Designing a minibinder against YceD, mutation by mutation

A leucine in a loop of the target, ringed by binder side chains, marked one end of the binding site. The target was the large ribosomal RNA subunit accumulation protein YceD from Desulfurobacteriaceae, and its partner was a helical minibinder of 71 residues. None of these binders was made or tested, and all structures and binding effects were computed.

Target sequence: MKRKINLNEVTDKEPIKVDTEIQPSLLELPKEEVVSSTPFKLHIEVYKKPVGYDIYGRIEGEVELICSRCNKSFKEKMRKSFYYQLMPTSEITGGEIKAGDLDVKFADSDALDLAEVVKEQVLLNLPLKPLCDEQCQVPDVPFEEGSIEEDKRWEKLKTFKDKLKEKEK

Starting binder sequence: SGEFRRLFNKIKRRAAGVVRNFELLYSFYKKRGMEEEMRELKEKFVELLMNRFGLSEREARRIVEELAARV

The two are predicted to dock like this:
Amino acid sequence: MKRKINLNEVTDKEPIKVDTEIQPSLLELPKEEVVSSTPFKLHIEVYKKPVGYDIYGRIEGEVELICSRCNKSFKEKMRKSFYYQLMPTSEITGGEIKAGDLDVKFADSDALDLAEVVKEQVLLNLPLKPLCDEQCQVPDVPFEEGSIEEDKRWEKLKTFKDKLKEKEK
Amino acid sequence: SGEFRRLFNKIKRRAAGVVRNFELLYSFYKKRGMEEEMRELKEKFVELLMNRFGLSEREARRIVEELAARV
């Protein structure tokens, strides 16, 4: 039910703190990357600043991703804290902005859309190359331990003698 | 190459808000000739891409330079 925070209601004495749950249909995550997800729990706190607002939050949920190596789906838990400043766009052109203020979001809306907040944080925290297991192998490539495939590059640095000792087991 | 372009477009989608912030700040510094601030912003973005997305420094720098060139 809590879909938006009215920023005009935040005061110096009264930060706004919300606990809510955002349904997957409201996130509109890219289906090419996210097969499905659970609802995402959001805890968010909004503090008034002399200029703009400080936003602190946590998201928690689970996403179903496609492994970039074996192409099978798998589930991954996502539990992330975040922070950013929300400032009017006039602060870009009218004030001094220090380098490295990439944790600042510029917006002029009176409302903070919580589904959009969660969507942005999920997208920021998705792995670029999802892997269901660090040792996952390409489906069409024969895989046997001690073969001369990708793993052999690393094993060559150790020496072939070590491979022979493994066979004695 | 095509692989870089796909990575570039994915980053723009994944970090759209951060990319927008970079473009706005870089444009502001560029118009004022604030060379040091431009350089520092680039370095911050490279660091963010490396830390957030696990990119190599080379990949991250290439993305940031491409974004800066488009401003």

That leucine, target Leu128, met the binder's first helix, third helix and the loop after it, while nearby target Glu33 paired with binder Arg13 and Arg14. The binder's second helix lay along the target segment from Ile92 to Phe106 and joined the third in surrounding target Leu102. Each trial made one mutation in the parent, the best design so far, and the mutation was carried forward only if it improved predicted binding.

Our model suggested that Lys10His, in the binder's first helix, had little effect on recognition of the target. The lysine had rested against target Leu128 and hydrogen-bonded to its backbone. Histidine still touched Leu128 but bonded to target Glu33 instead, apparently an even trade. Lys10 stayed.

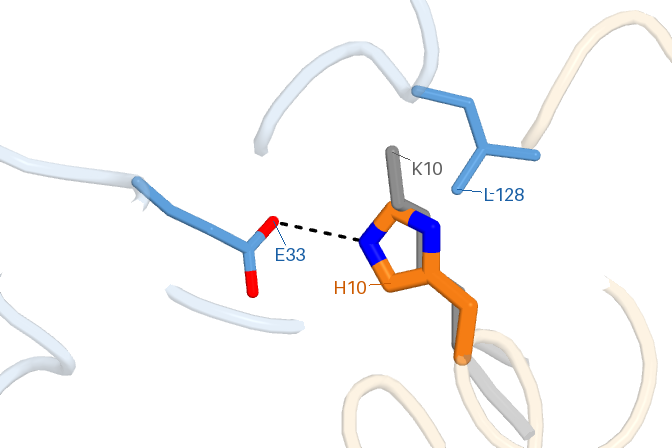
Lys10His is shown with target Glu33 and Leu128, with the old side chain in gray, the new one in orange and target residues in blue. The close-ups each come from a single predicted structure, whose polar contacts are dashed; the discussion ignores those that don't recur across predictions.

Computationally, the binder carrying Phe28Asn bound more favorably than the parent. In the second helix, the phenylalanine had leaned on target Ile92 and Thr93. Asparagine kept those contacts and added a hydrogen bond to the Ile92 backbone. An amide can satisfy an exposed backbone group as a phenyl ring cannot, which probably explained the gain. This design became the parent.

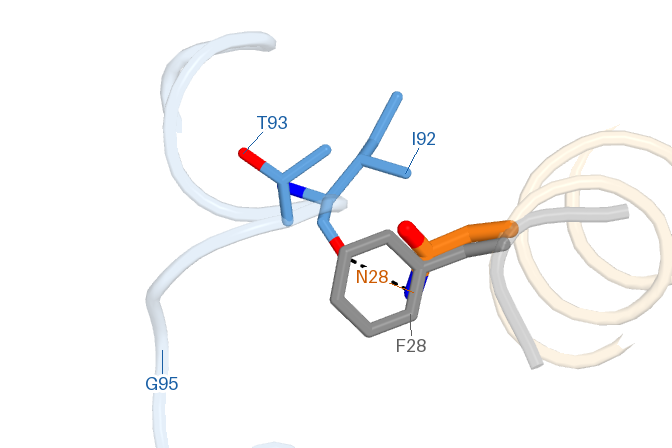
Phe28Asn is shown with target Ile92, Thr93 and Gly95.

With Ile11Tyr in the first helix, the parent was predicted to remain by far the better binder. Both side chains lay against target Leu128, and the variant even gained a salt bridge from binder Arg13 to target Glu32 and a contact from binder Leu41 to target Ala99. The contacts did not explain the loss, though a bulky ring with a polar tip may have fitted poorly here.

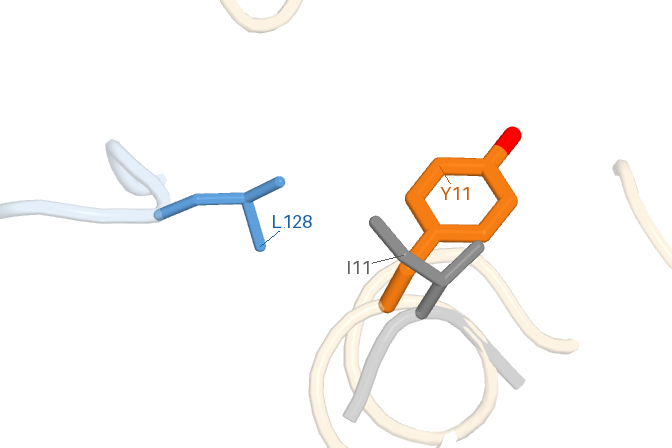
Ile11Tyr is shown beside target Leu128.

Upon Arg20Leu, the modelled complex formed about as readily as before. The arginine, in the second helix, had donated a hydrogen bond to the backbone of target Phe106, whereas leucine found no lasting partner. The bond seemed to be worth little, as is common when a flexible side chain can bond to water instead. Arg20 was retained.

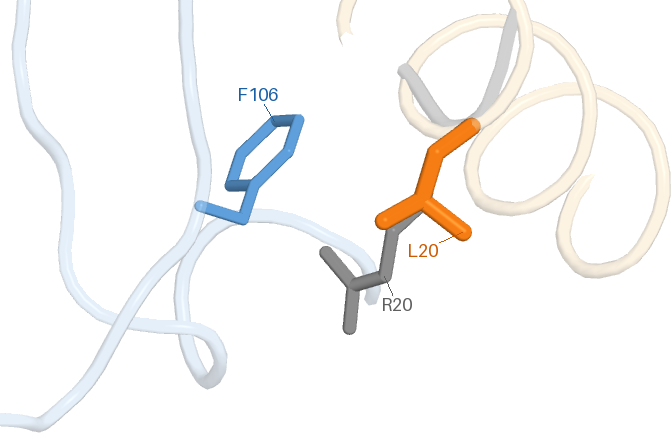
Arg20Leu is shown beside target Phe106.

Once Arg52Ala was introduced in the third helix, predicted binding became weaker. In this parent the arginine only grazed target Leu124 and Asn125. Alanine kept just the faint contact with Leu124, and binder Val18 lost its contact with target Leu102. A methyl group may have been too short and nonpolar to serve beside Asn125, and the mutation was dropped.

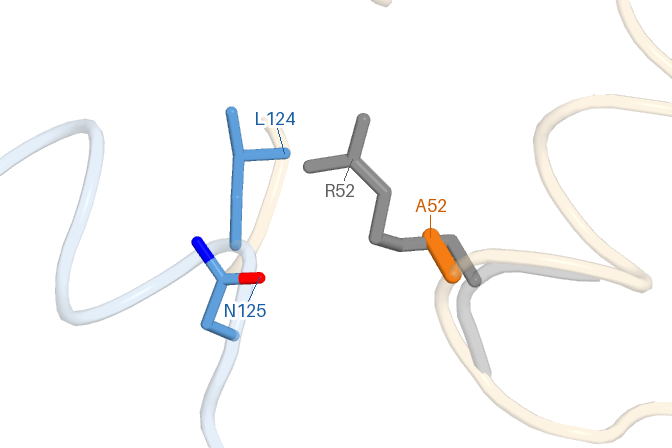
Arg52Ala is shown with target Leu124 and Asn125.

The model suggested that Arg52Asn left recognition of the target essentially unchanged. Like alanine, asparagine only brushed target Leu124, and this time binder Leu24 lost contact with target Phe106. The contacts did not show why it fared better than alanine, although a polar side chain may have suited the surroundings. The parent stood.

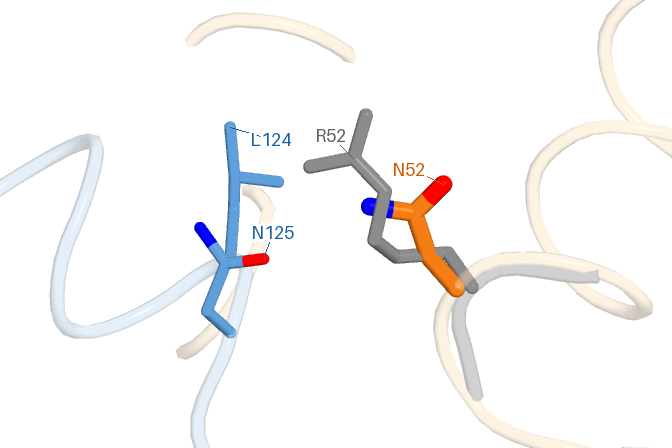
Arg52Asn is shown with target Leu124 and Asn125.

In the computation, the binder carrying Arg20Glu bound comparably to the parent. Glutamate gave up the hydrogen bond to the target Phe106 backbone and made no stable contact of its own. Positive, nonpolar and negative side chains had now performed alike, suggesting that position 20 contributed little. The mutation was not kept.

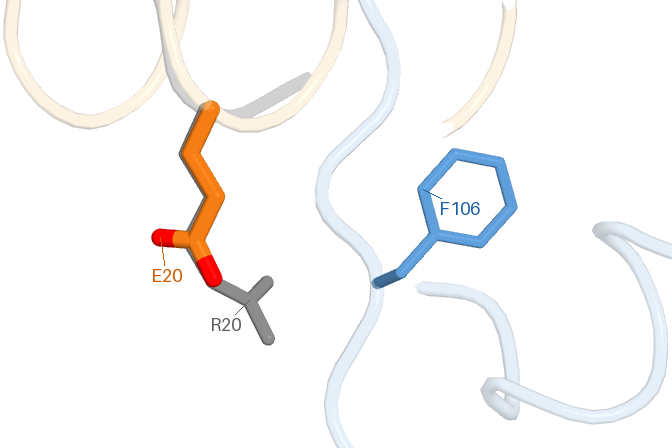
Arg20Glu is shown beside target Phe106.

With Arg14His in the first helix, the variant was expected to match the parent as a binder. The arginine had formed a salt bridge with target Glu33, lain against target Leu123 and Leu126, and hydrogen-bonded to the backbone of Leu126 and Pro127. Histidine hydrogen-bonded to Glu33 and touched Leu126 and Leu128. Elsewhere, binder Arg13 reached target Pro30, while binder Tyr29 lost its bond to the target Ile97 backbone. Gains and losses apparently balanced, and Arg14 stayed.

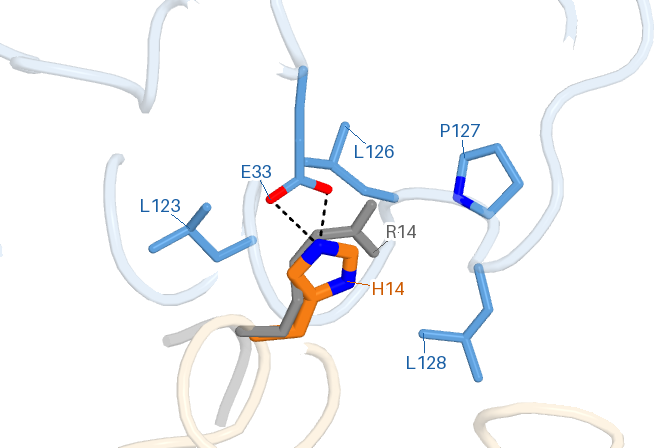
Arg14His is shown with target Glu33, Leu123, Leu126, Pro127 and Leu128.

Upon Arg52Gln, the complex was predicted to form more readily. Where arginine had made only glancing contact, glutamine hydrogen-bonded to target Asn125 and to the backbone of target Leu124. Glutamine carries the same amide as asparagine on a side chain one carbon longer, so reach was the likely difference between them. Gln52 joined Asn28 in the new parent.

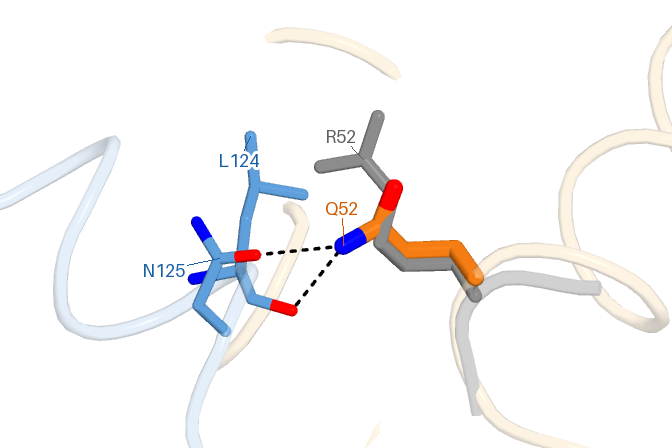
Arg52Gln is shown with target Leu124 and Asn125.

Once Glu37Ser was introduced, modelled binding became neither tighter nor weaker. Both residues at this third-helix position merely skimmed target Ala99. Neither charge nor length seemed to matter much at the rim of the interface, and the parent was unchanged.

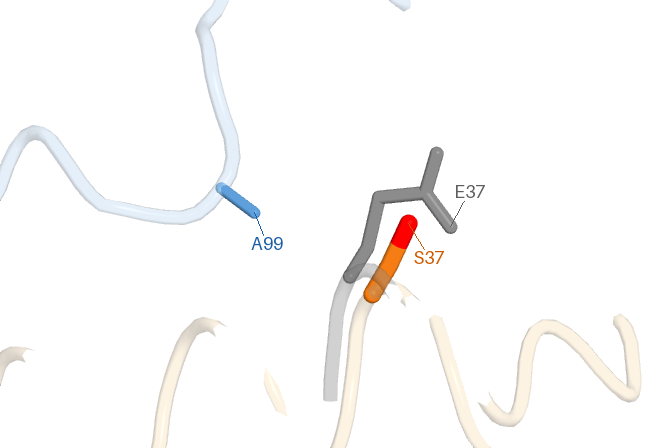
Glu37Ser is shown beside target Ala99.

Our model suggested that Asn21Lys greatly hindered recognition of the target. From the second helix, the asparagine had hydrogen-bonded to the backbone of Val104 and touched Phe106, both in a target strand. Lysine kept these interactions, bonded to the target Leu102 backbone as well, and pressed against Leu102 and Val104, while binder Asn28 lost contact with target Thr93. Confining a long, charged side chain among hydrophobic residues probably cost more than the added contacts returned.

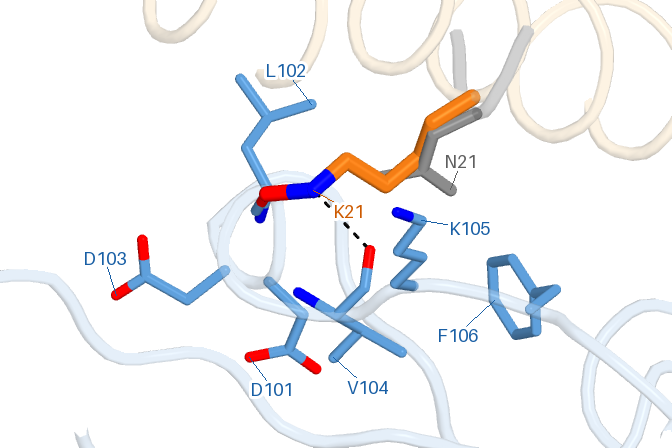
Asn21Lys is shown with the target segment from Asp101 to Phe106.

Computationally, the binder carrying Leu25Phe bound less favorably than the parent. This second-helix leucine had sat against target Phe106, and phenylalanine reached target Ile97 too. However, the binder shifted on the target, and its Asn28 lost both the hydrogen bond and the packing with target Ile92. The larger ring appeared to gain its contact at a neighbor's expense, so Leu25 stayed.

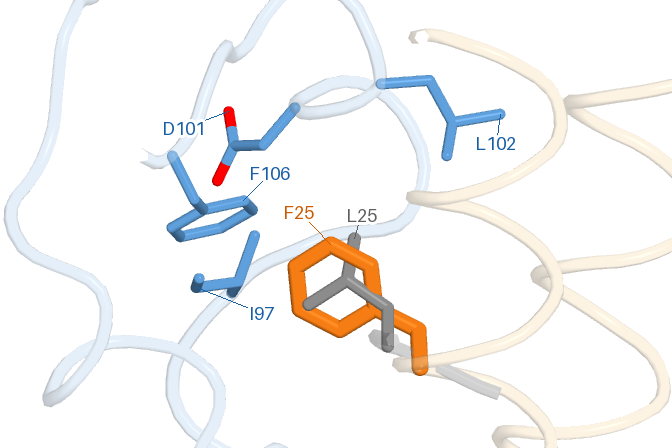
Leu25Phe is shown with target Ile97, Asp101, Leu102 and Phe106.

With Leu55Phe, in the loop after the third helix, the parent was predicted to remain the better binder. Either side chain rested on target Leu128, but in the variant binder Asn28 lost contact with target Thr93. The local contacts gave no clear cause, though extra bulk beside Leu128 may have disturbed the fit farther along the interface.

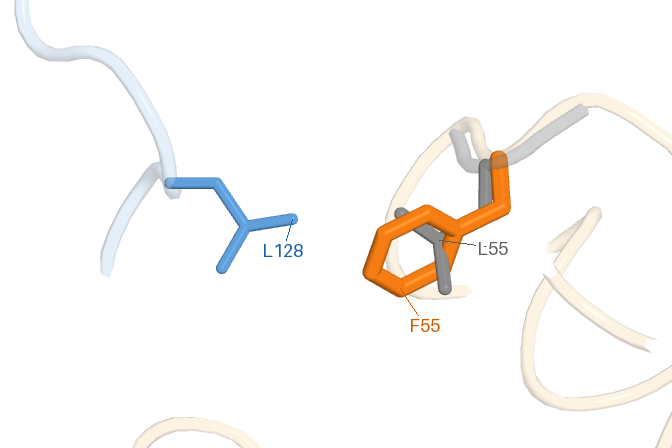
Leu55Phe is shown beside target Leu128, with the old binder superimposed on the new pose.

Upon Asn21Tyr, the modelled complex formed less readily. Tyrosine spread across target Ile97, Leu102, Val104 and Phe106 and hydrogen-bonded to the target backbone at Asp101 instead of Val104. Binder Leu41 meanwhile lost its contact with Leu102. As with lysine, a larger side chain touched more of the target yet fared worse, which suggested limited room. The mutation was set aside.

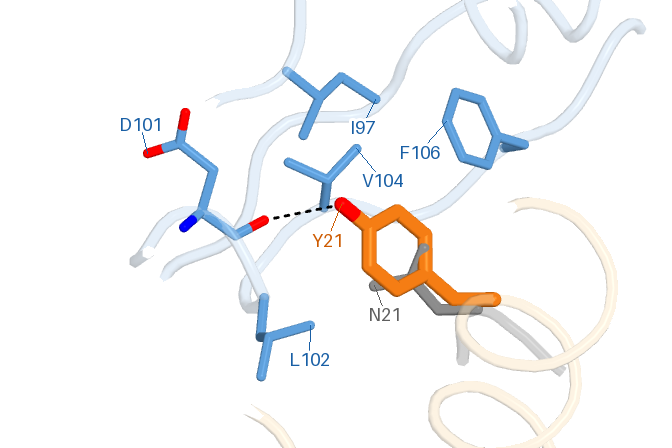
Asn21Tyr is shown with target Ile97, Asp101, Leu102, Val104 and Phe106.

Once Leu24Ser was introduced in the second helix, predicted binding stayed about the same. The leucine had bridged target Ile92 and Phe106, while serine touched only Ile92. The lost contact seemed dispensable, perhaps because binder residues 21 and 25 also lay against Phe106. Leu24 was retained.

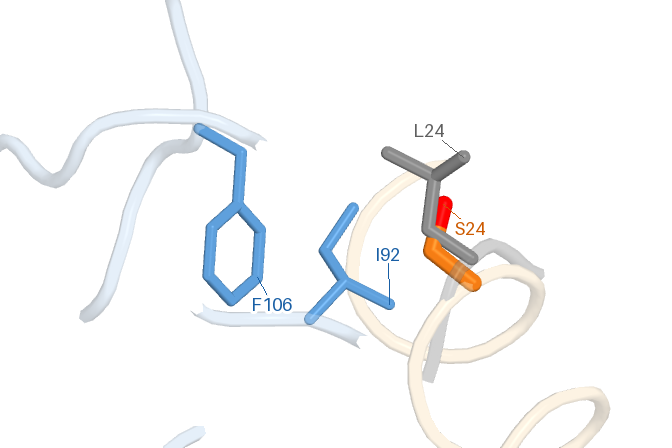
Leu24Ser is shown with target Ile92 and Phe106.

The model suggested that Asn21Thr enhanced recognition of the target. Threonine preserved the hydrogen bond to the target Val104 backbone and nestled against target Leu102 instead of Phe106. With a hydroxyl and a methyl group on one short side chain, it probably satisfied both the strand and the leucine without the crowding inferred for lysine and tyrosine. Thr21 was carried forward with Asn28 and Gln52.

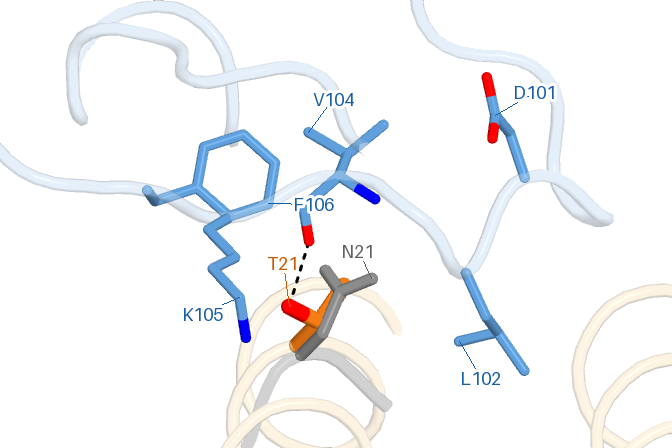
Asn21Thr is shown with target Asp101, Leu102, Val104, Lys105 and Phe106.

In the computation, the binder carrying Val18Met bound about as well as the parent. The second-helix valine had touched target Leu102. Methionine met target Leu124 instead, and binder Gln52 also settled against that residue. One hydrophobic contact apparently substituted for another, and Val18 stayed.

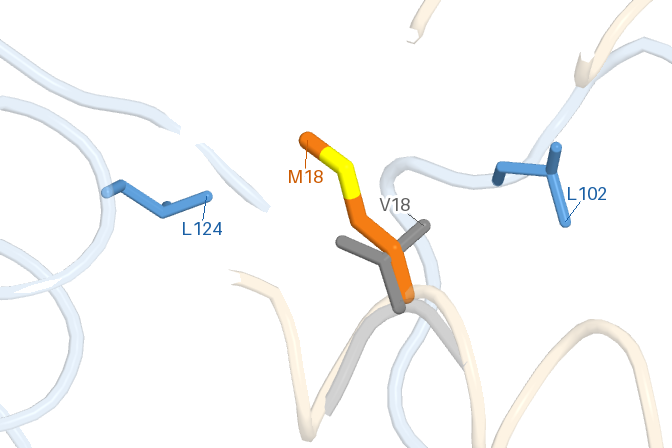
Val18Met is shown with target Leu102 and Leu124.

With Ile11Val, the variant was expected to equal the parent as a binder. Valine, one carbon smaller, scarcely reached target Leu128, but binder Arg14 now lay against that leucine and binder Arg32 against target Thr93. Set beside the tyrosine result, this suggested that position 11 tolerated a small trim much better than a large ring. Ile11 was kept.

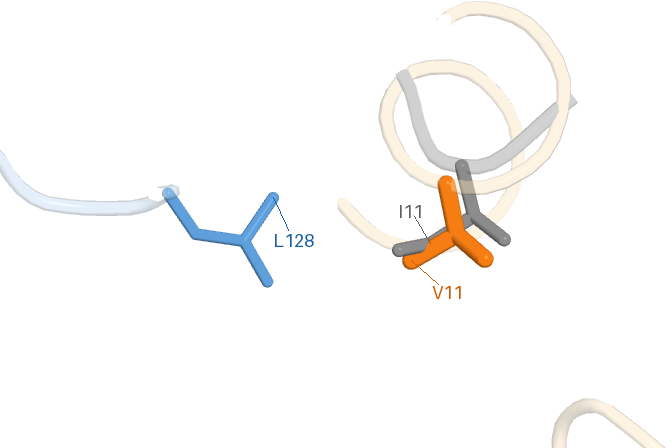
Ile11Val is shown beside target Leu128.

Upon Lys44Gly, the complex was predicted to form about as readily as before. The third-helix lysine had rested on target Gly100, whereas glycine made only slight contact with target Gly100 and Leu102. The side chain seemed to add little to the interface, and the parent remained as it was.

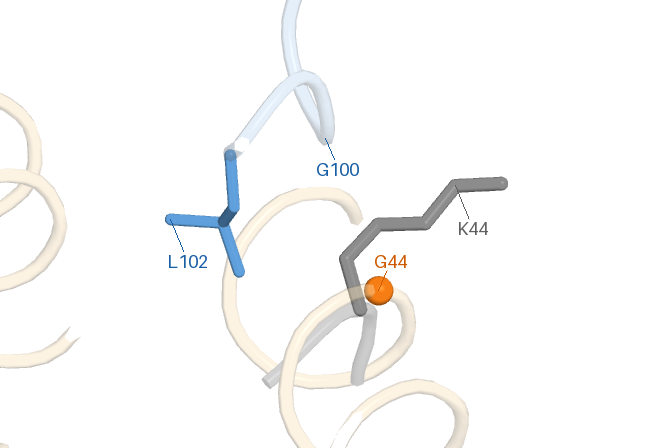
Lys44Gly is shown with target Gly100 and Leu102.

The best design overall combined Asn21Thr, Phe28Asn and Arg52Gln. It was predicted to bind far better than the starting design, and its interface was modelled with confidence.

Final binder sequence: SGEFRRLFNKIKRRAAGVVRTFELLYSNYKKRGMEEEMRELKEKFVELLMNQFGLSEREARRIVEELAARV

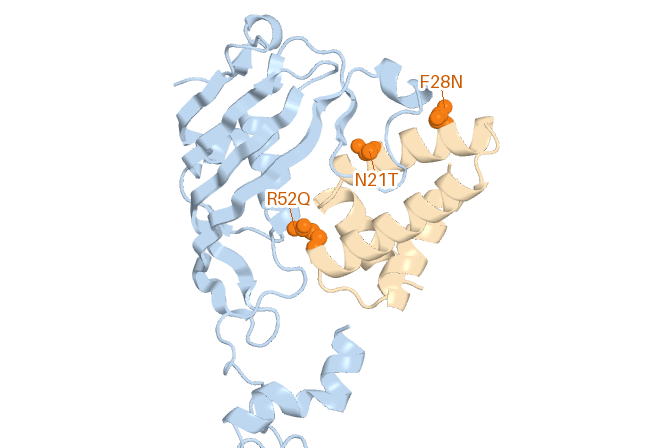
The whole final complex is shown with the target in pale blue, the binder in pale orange and the side chains from Asn21Thr, Phe28Asn and Arg52Gln as orange spheres.

Against this target, the predictions favored neutral polar side chains of the right length to hydrogen-bond to its backbone: binder Thr21 to target Val104, binder Asn28 to target Ile92, and binder Gln52 to target Leu124, with a further bond to Asn125. These bonds accompanied hydrophobic packing. Binder Ile11, Phe53 and Leu55 surrounded target Leu128, binder Leu25 met target Phe106, and binder Val18, Leu41, Phe45 and Leu48 enclosed target Leu102, although several of these positions were never varied. Binder Arg13 and Arg14 paired with target Glu33, and histidine served about as well at 14. Binder positions 10, 18, 20, 24, 37 and 44 tolerated the substitutions tried.

The predictions disfavored aromatic rings in place of the aliphatic side chains at binder positions 11, 25 and 55, a long or bulky residue at 21, and alanine at 52. More contact alone was no guide to improvement. The favored binder kept moderately sized aliphatic side chains against target Leu128 and Phe106 and reached the target backbone with a hydroxyl or amide that fitted the space.